Substitutions in a minibinder designed against a ribonuclease P protein

The target was the protein component of ribonuclease P from a Planctomycetota bacterium, part of the enzyme that trims the 5′ leader from precursor tRNA.

Target sequence: MVTPQPHPRATLSRRQRIIRTGEFQAVYSARARAGDGRLVVYARPNGRADTRLGISVGRRCGGAVVRNRIKRLIREAFRQGRAALPHGHDIVVVALPGQYAYDDVRQRLGALVSEAIRRSRAAAERKADAGGEGP

Starting binder, 82 residues: DDDDEEKKEEYKKIAKFMFNELVETKKELKENGLTPTDSDVKEFLRNFDFDPDGGGSISDAISDFFESLAILIERVEARARQ

Backbone model:
């Protein structure tokens, strides 16, 4: 049975996108990143119900058509893998120059997000340890 | 007038953030025994274009910055393995 709702697969909602500059800065400043030579993924807990996605594709990846295709592949892979991801995180994906295939992105993205999340928790523990020296 | 001052202040904050990221990246590379060459730094600066007048949004500038930064790190690490 087909629901009469619009096509949610076409775009991510505003609640699922990282928009504000300060929110991007917070994700990068956590320094919790994982990379494999094709993608670099940053992660940070956001205190929200939804996990949000930001995508960074610079000019070295190609012209506008190529960059838009890369963004589309990453968005599709993120949507397909969202159920397996922890809730309440801001995820930023940085694409590096190279060839992009959907199945390859889909297989890589989940592992990179999981590793970035682990590193985010490790970084939080190091901050707590360093700050505990006071009287 | 107030809008102009707010935009200039946001621009300054982004520039400071990017500068701090460069400093922290350099420290991280040095801790791993890796030093970017003058050629690496020149290429990074040449690829980084922060022009609010005609070069796009702050979001685009951040994307180009982190793409260039990731490329720099990959080049330095790859050279060290050779």
């Amino acid at each position: 049975m087909v629901t009469p709702q619009p096509h949610p697969r076409a775009t991510l909602s505003r609640r699922q996108r990282i928009i504000r500059t300060g929110e991007f800065q917070a994700v990068y400043s956590a320094r919790a990143r994982a990379g494999d030579g094709r993608l670099v993924v940053y992660a940070r807990p956001n205190g929200r119900a939804d996990t949000r996605l930001g995508i960074s594709v610079g000019r070295r990846c190609g012209g506008a058509v190529v960059r838009n295709r890369i963004k589309r592949l990453i968005r599709e892979a993120f949507r397909q893998g969202r159920a397996a991801l922890p809730h309440g995180h801001d995820i930023v994906v940085v694409a590096l120059p190279g060839q992009y295939a959907y199945d390859d992105v889909r297989q890589r993205l989940g592992a990179l997000v999981s590793e970035a999340i682990r590193r985010s928790r490790a970084a939080a523990e190091r901050k707590a340890d360093a700050g505990g020296e006071g009287p | 007038d107030d809008d102009d001052e707010e935009k200039k202040e946001e621009y300054k904050k982004i520039a400071k953030f990017m500068f701090n990221e460069l400093v922290e990246t350099k420290k991280e590379l040095k801790e791993n025994g890796l030093t970017p060459t003058d050629s690496d730094v020149k290429e990074f600066l040449r690829n980084f274009d922060f022009d609010p007048d005609g070069g796009g949004s702050i979001s685009d500038a951040i994307s180009d910055f982190f793409e260039s930064l990731a490329i720099l790190i990959e080049r330095v690490e790859a050279r060290a393995r050779q």

The site on the target comprised a helix bearing Thr21, Gln25 and Tyr28, strands bearing Val40, Tyr42, Ser56 and Val94, and a loop bearing Leu96 and Pro97. It also included the basic residues Arg31, Arg33, Arg59 and Arg60. The binder approached it mainly through helices 1 and 3. All structures, and all gains, losses and ties described here, were calculated rather than measured. Each mutant was built on and compared with the reference, the best design up to that point.

1. Carrying isoleucine 58 to valine and phenylalanine 66 to methionine, the binder formed a predicted interaction far stronger than that of the starting design. Both positions lay in helix 3. Residue 58 only grazed the target's Thr21 before and after, whereas Met66 kept the phenylalanine's contact with the target's Tyr28 and also reached Tyr42. Elsewhere, the binder's Thr25 gained a hydrogen bond and Glu28 a salt bridge to the target's Arg31, and the binder's Ile62 met the target's Gln25. A flexible methionine may have fitted against the tyrosines better than a rigid ring, although neither substitution was tested alone. Both were carried forward.

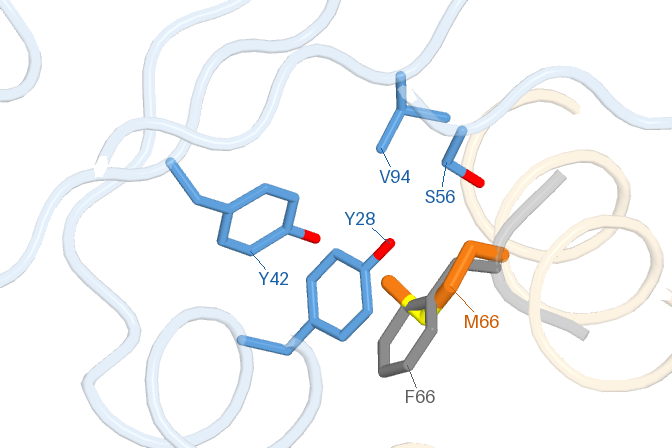
Phenylalanine 66 to methionine, with the old side chain in gray, the new one in orange and the target's Tyr28, Tyr42, Ser56 and Val94 in blue. Here and below, any dashes link polar atoms that lie close in one sampled model; some don't hold up in repeat predictions, and the text doesn't count them.

2. When aspartate 64 to tyrosine was introduced into the reference, predicted binding was greatly weakened. In helix 3, Asp64 had lain against the target's Arg59, forming a salt bridge with it and a hydrogen bond to its backbone. Tyr64 made only a hydrogen bond to that residue. The binder's neighbouring Ser63 also lost its hydrogen bond to the target's Ser56, though the binder's Glu74 gained contact with the target's Leu96. A small carboxylate probably suited this spot because it could engage charge and backbone together. The substitution was discarded.

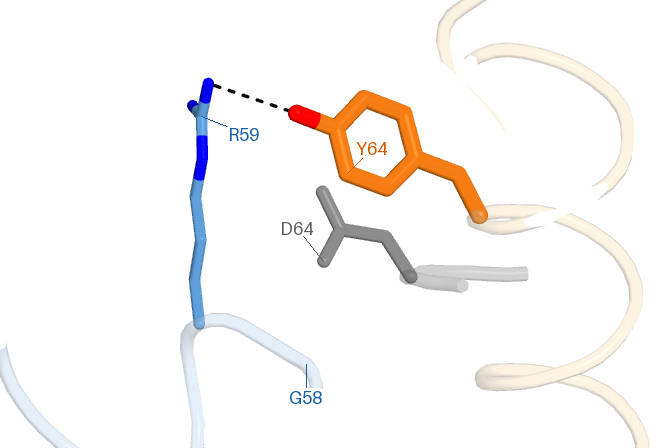
Aspartate 64 to tyrosine, beside the target's Gly58 and Arg59.

3. Isoleucine 62 to leucine was predicted to bind more tightly than the reference. At this helix 3 position, isoleucine had rested on the target's Gln25, while leucine rested on Tyr28. The binder's Ile14 picked up contact with Gln25. The two side chains are the same size, so the gain probably came from shape: leucine branches farther from the backbone, which may have brought its methyl groups onto the aromatic ring. This mutant became the reference.

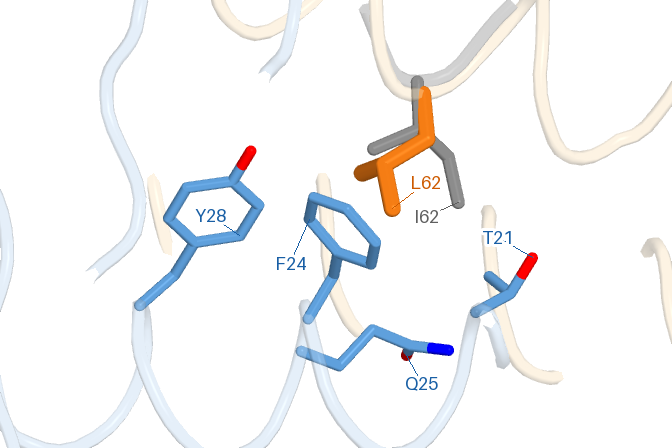
Isoleucine 62 to leucine, with the target's Thr21, Phe24, Gln25 and Tyr28.

4. With glutamate 24 to aspartate and glutamate 67 to leucine, computed binding came out about equal to the reference. Residue 24, in helix 1, touched the target's Arg31 in either form. In helix 3, Glu67 had lain against the target's Gly58 and Arg60 and hydrogen-bonded to the backbone of Arg60 and Cys61. Leu67 could not make those bonds but extended its packing to Cys61, Leu96 and Pro97. Nonpolar contact may have compensated for the lost polar bonds. Neither substitution was kept.

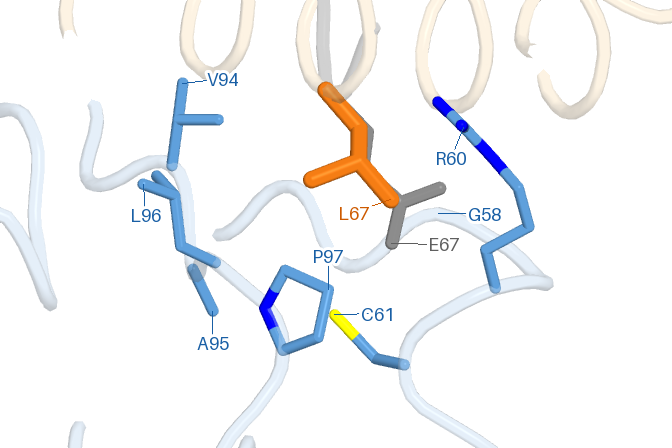
Glutamate 67 to leucine, among the target's Gly58, Arg60, Cys61, Leu96 and Pro97.

5. The leucine 62 to asparagine mutant's modelled grip on the target was far looser than before. Asn62 left the target's Tyr28, touching Thr21 and hydrogen-bonding to Gln25 instead, and the binder's Ile14 lost Gln25. Farther along helix 3, Ile73 gained contact and Glu77 a salt bridge with the target's Arg33. The new polar bonds apparently could not replace a hydrophobic side chain on the tyrosine ring. Leu62 was retained.

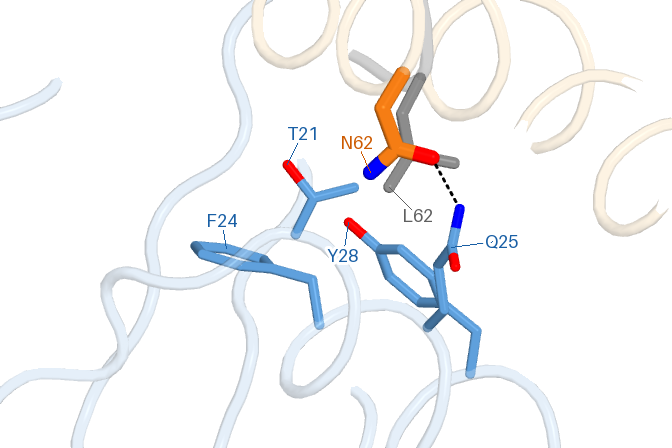
Leucine 62 to asparagine, near the target's Thr21, Gln25 and Tyr28.

6. Carrying phenylalanine 17 to methionine, the binder was predicted to interact far more weakly than the reference. From helix 1, Phe17 had spanned the target's Gln25 and Tyr28, but Met17 reached only Gln25. The binder also lost the contacts of Ile14 with the target's Gln25, Leu62 with Tyr28 and Ser63 with Ser56, while its Ile73 and Glu77 again engaged the target's Arg33. The spread of these changes suggested that the phenyl ring helped to seat both binder helices. The substitution was not adopted.

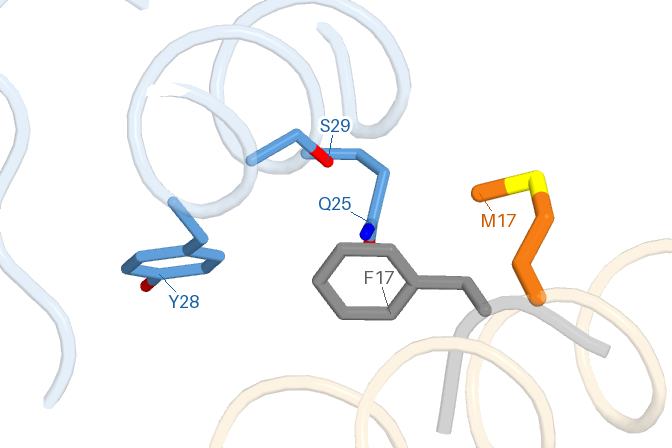
Phenylalanine 17 to methionine, facing the target's Gln25, Tyr28 and Ser29.

7. When phenylalanine 17 to methionine and glutamate 28 to histidine were introduced together, modelled binding was sharply weakened. Met17 touched the target's Thr21 and Gln25 but again missed Tyr28. In helix 1, Glu28 had formed salt bridges with the target's Arg31 and Arg33, whereas His28 merely lay against Arg31. The binder's Ile14 and Leu62 lost the same contacts as in mutant 6, and its Glu67 lost the bond to the backbone of the target's Cys61. Because Met17 alone had produced a large predicted loss, the cost of the histidine could not be determined. The reference was unchanged.

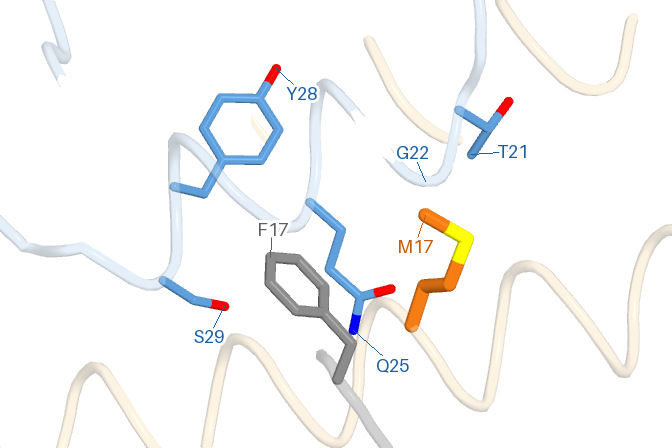
Phenylalanine 17 to methionine in the double mutant, with the target's Thr21, Gln25 and Tyr28.

8. Leucine 62 to alanine, combined with glutamate 74 to aspartate, was predicted to bind far more loosely than the reference. The binder's Leu62 had rested on the target's Tyr28, and its Glu74, also in helix 3, on the target's Gly37. The mutant could not be placed reliably on the target, so no new contacts could be assigned. Removing most of the leucine side chain was a plausible cause, in line with mutant 5, but a contribution from Asp74 could not be excluded. Both substitutions were dropped.

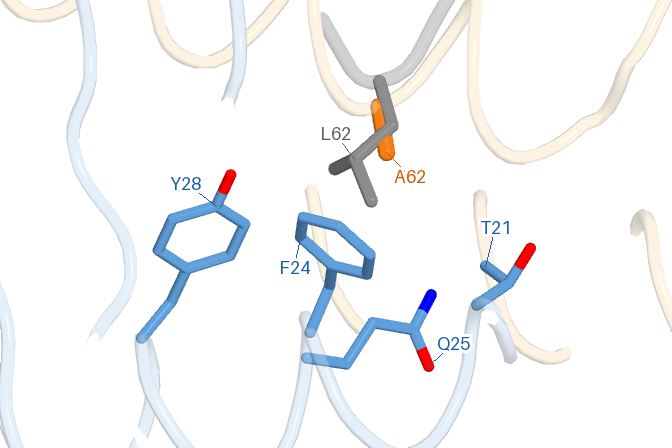
Leucine 62 to alanine, shown with the target's Thr21, Phe24, Gln25 and Tyr28.

9. With glutamate 43 to lysine, predicted binding came out about level with the reference. This helix 2 glutamate had formed a salt bridge with the target's Arg60 in the starting design but only brushed it in the reference. Lys43 made no consistent contact with the target. The position was probably too peripheral for even a charge reversal to matter, and Glu43 stayed.

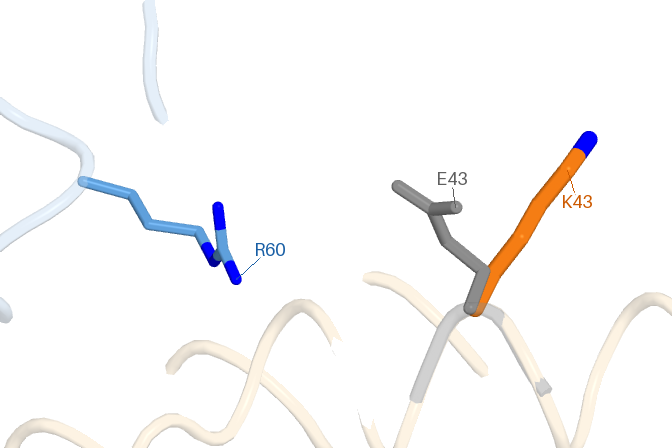
Glutamate 43 to lysine, with the target's Arg60.

10. The phenylalanine 17 to valine mutant's computed hold on the target was much looser than before. Like methionine, valine kept contact with the target's Gln25 and lost Tyr28. One turn along helix 1, the binder's Glu21 also lost its salt bridge to the target's Arg31. Since both a long and a short aliphatic side chain had fallen short, the position appeared to need the broad face of a ring in addition to hydrophobicity. Phe17 was retained.

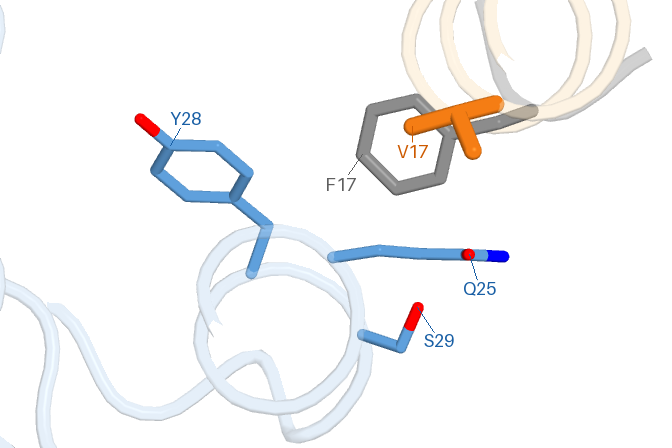
Phenylalanine 17 to valine, opposite the target's Gln25, Tyr28 and Ser29.

11. Carrying aspartate 49 to lysine and glutamate 67 to methionine, the binder formed a predicted interaction that matched that of the reference. Asp49, in a binder loop, had made only marginal contact with the target's Arg59, and Lys49 found no stable partner on the target. Met67 gave up the glutamate's backbone hydrogen bonds but lay against the target's Gly58, Arg60 and Pro97. As in mutant 4, nonpolar packing seemed able to stand in for those bonds, though both tests included a second substitution. Neither change was carried forward.

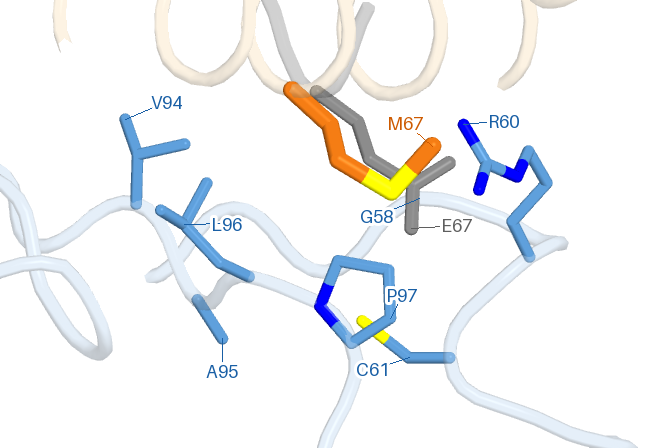
Glutamate 67 to methionine, among the target's Gly58, Arg60, Cys61 and Pro97.

12. When isoleucine 71 to asparagine was introduced, computed binding was left essentially unchanged. In helix 3, Ile71 had packed against the target's Arg60 and Pro97, while Asn71 only skimmed Leu96. The binder's Glu67 exchanged its hydrogen bond to the target's Cys61 backbone for one to the Gly58 backbone. The binder's Ala70 and Glu74 gained contact with the target's Val40 and Gly35, respectively. These adjustments may have offset the lost packing. The reference stood.

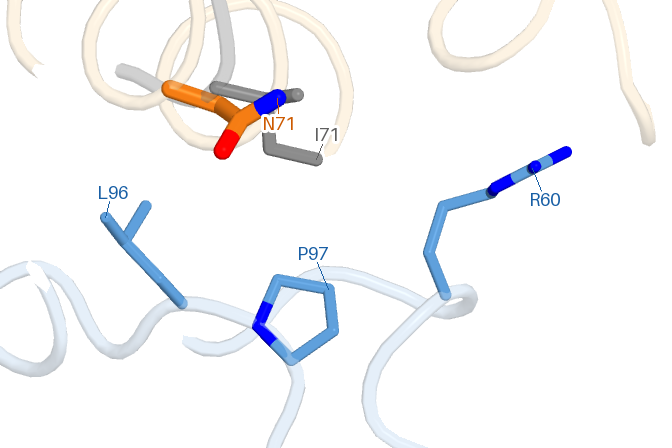
Isoleucine 71 to asparagine, near the target's Arg60, Leu96 and Pro97.

13. Alanine 70 to leucine was predicted to give tighter binding than the reference. From helix 3, Ala70 had touched the target's Leu96, whereas Leu70 reached Val40, Tyr42 and Val94 on the target's strands. The binder's Met66 gave up a contact with Val94. The larger side chain probably covered a hydrophobic patch that alanine had left partly unfilled. This mutant became the reference.

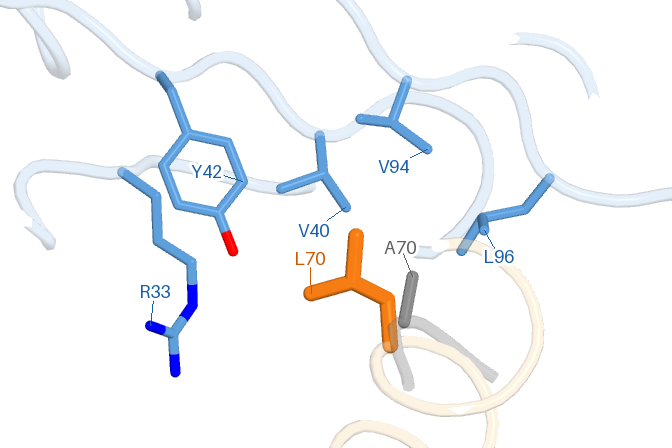
Alanine 70 to leucine, with the target's Val40, Tyr42, Val94 and Leu96.

14. With serine 59 to methionine, modelled binding came out about the same as for the reference. Ser59, in helix 3, had scarcely reached the target's Thr21, and Met59 lay against both Thr21 and Phe24. The contacts did not explain why this added packing brought no predicted gain. The substitution was not kept.

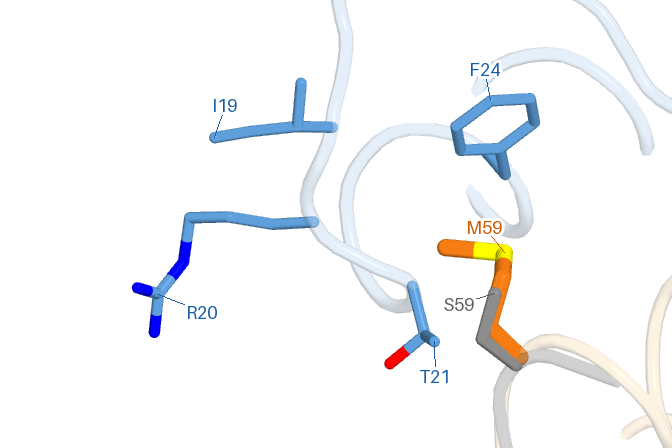
Serine 59 to methionine, beside the target's Thr21 and Phe24.

15. With threonine 25 to serine and serine 59 to methionine, the binder's predicted grip was no tighter or looser than before. In helix 1, Thr25 had hydrogen-bonded to the target's Arg31, which Ser25 only grazed. Met59 this time touched the target's Arg20 as well as Thr21 and Phe24. Given that Met59 alone had been neutral, the threonine's hydrogen bond appeared to contribute little. Neither substitution was adopted.

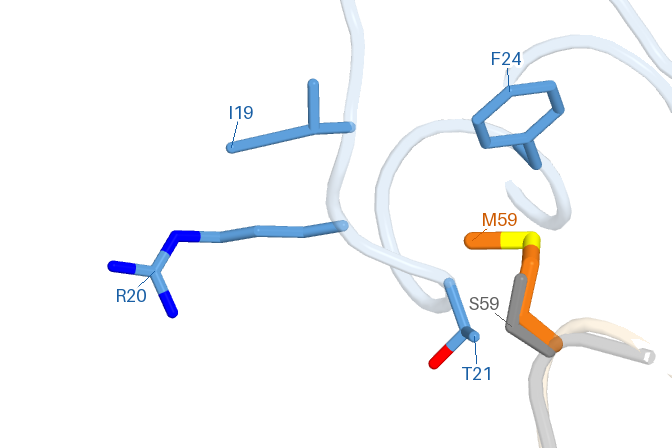
Serine 59 to methionine in the double mutant, with the target's Arg20, Thr21 and Phe24.

16. Carrying glutamate 28 to tyrosine and aspartate 64 to tryptophan, the binder formed a weaker predicted interaction than the reference. The binder's Tyr28 lacked the glutamate's salt bridges to the target's Arg31 and Arg33 and made only slight contact with Arg33. Trp64 lay against the target's Gly58 and Arg59 without the aspartate's salt bridge or backbone bond. The binder's Thr25 lost its bond to the target's Arg31, while its Asn47 and Glu67 gained bonds to the target's Arg60 and Arg59 backbone, respectively. Removing acidic partners of the arginines probably caused the decline, consistent with mutant 2, but the two effects could not be separated. Both substitutions were discarded.

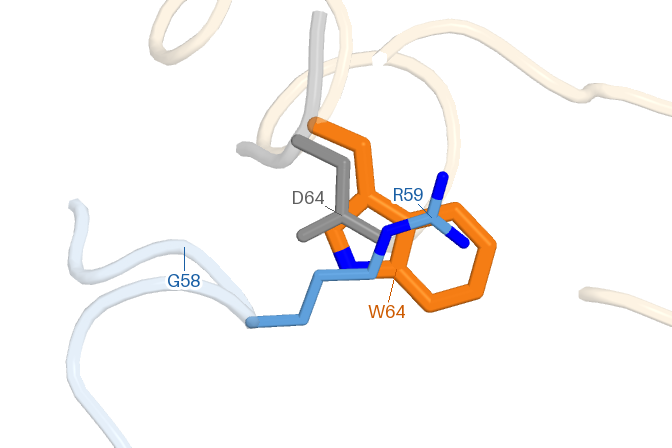
Aspartate 64 to tryptophan, against the target's Gly58 and Arg59.

The best design overall was mutant 13, which combined isoleucine 58 to valine, isoleucine 62 to leucine, phenylalanine 66 to methionine and alanine 70 to leucine. Its interface was modelled with confidence, and it was predicted to bind far more strongly than the starting design.

Final binder: DDDDEEKKEEYKKIAKFMFNELVETKKELKENGLTPTDSDVKEFLRNFDFDPDGGGSVSDALSDFMESLLILIERVEARARQ

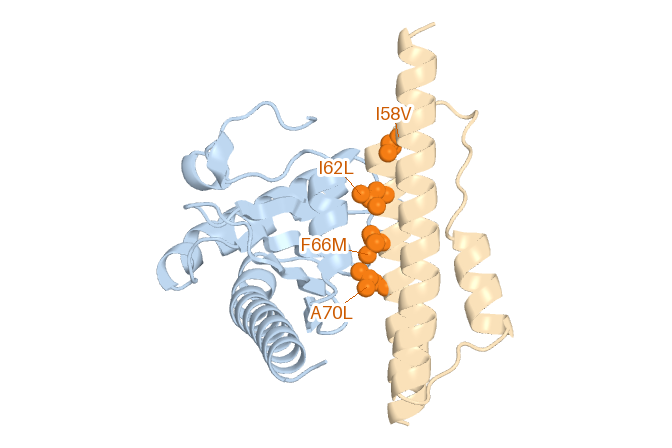
The final complex, with the target in pale blue, the binder in pale orange and the side chains that differ from the start as orange spheres.

The predictions favored a hydrophobic core centred on the target's Tyr28 and extending over Val40, Tyr42 and Val94. On the binder, this meant an aromatic ring at position 17, leucine at 62 and leucine rather than alanine at 70, with methionine at 66 supported only in combination with Val58. Around that core, they favored a small acidic residue at binder position 64 for the target's Arg59 and, less certainly, glutamate at binder position 28 for the target's Arg31 and Arg33. Binder positions 24, 25, 43, 49, 59, 67 and 71 accepted the replacements tried, some only tested in pairs, without predicted benefit. The changes to avoid, by these predictions, were aliphatic residues at binder position 17, a polar or probably a very small residue at 62, and bulky aromatic residues in place of Asp64.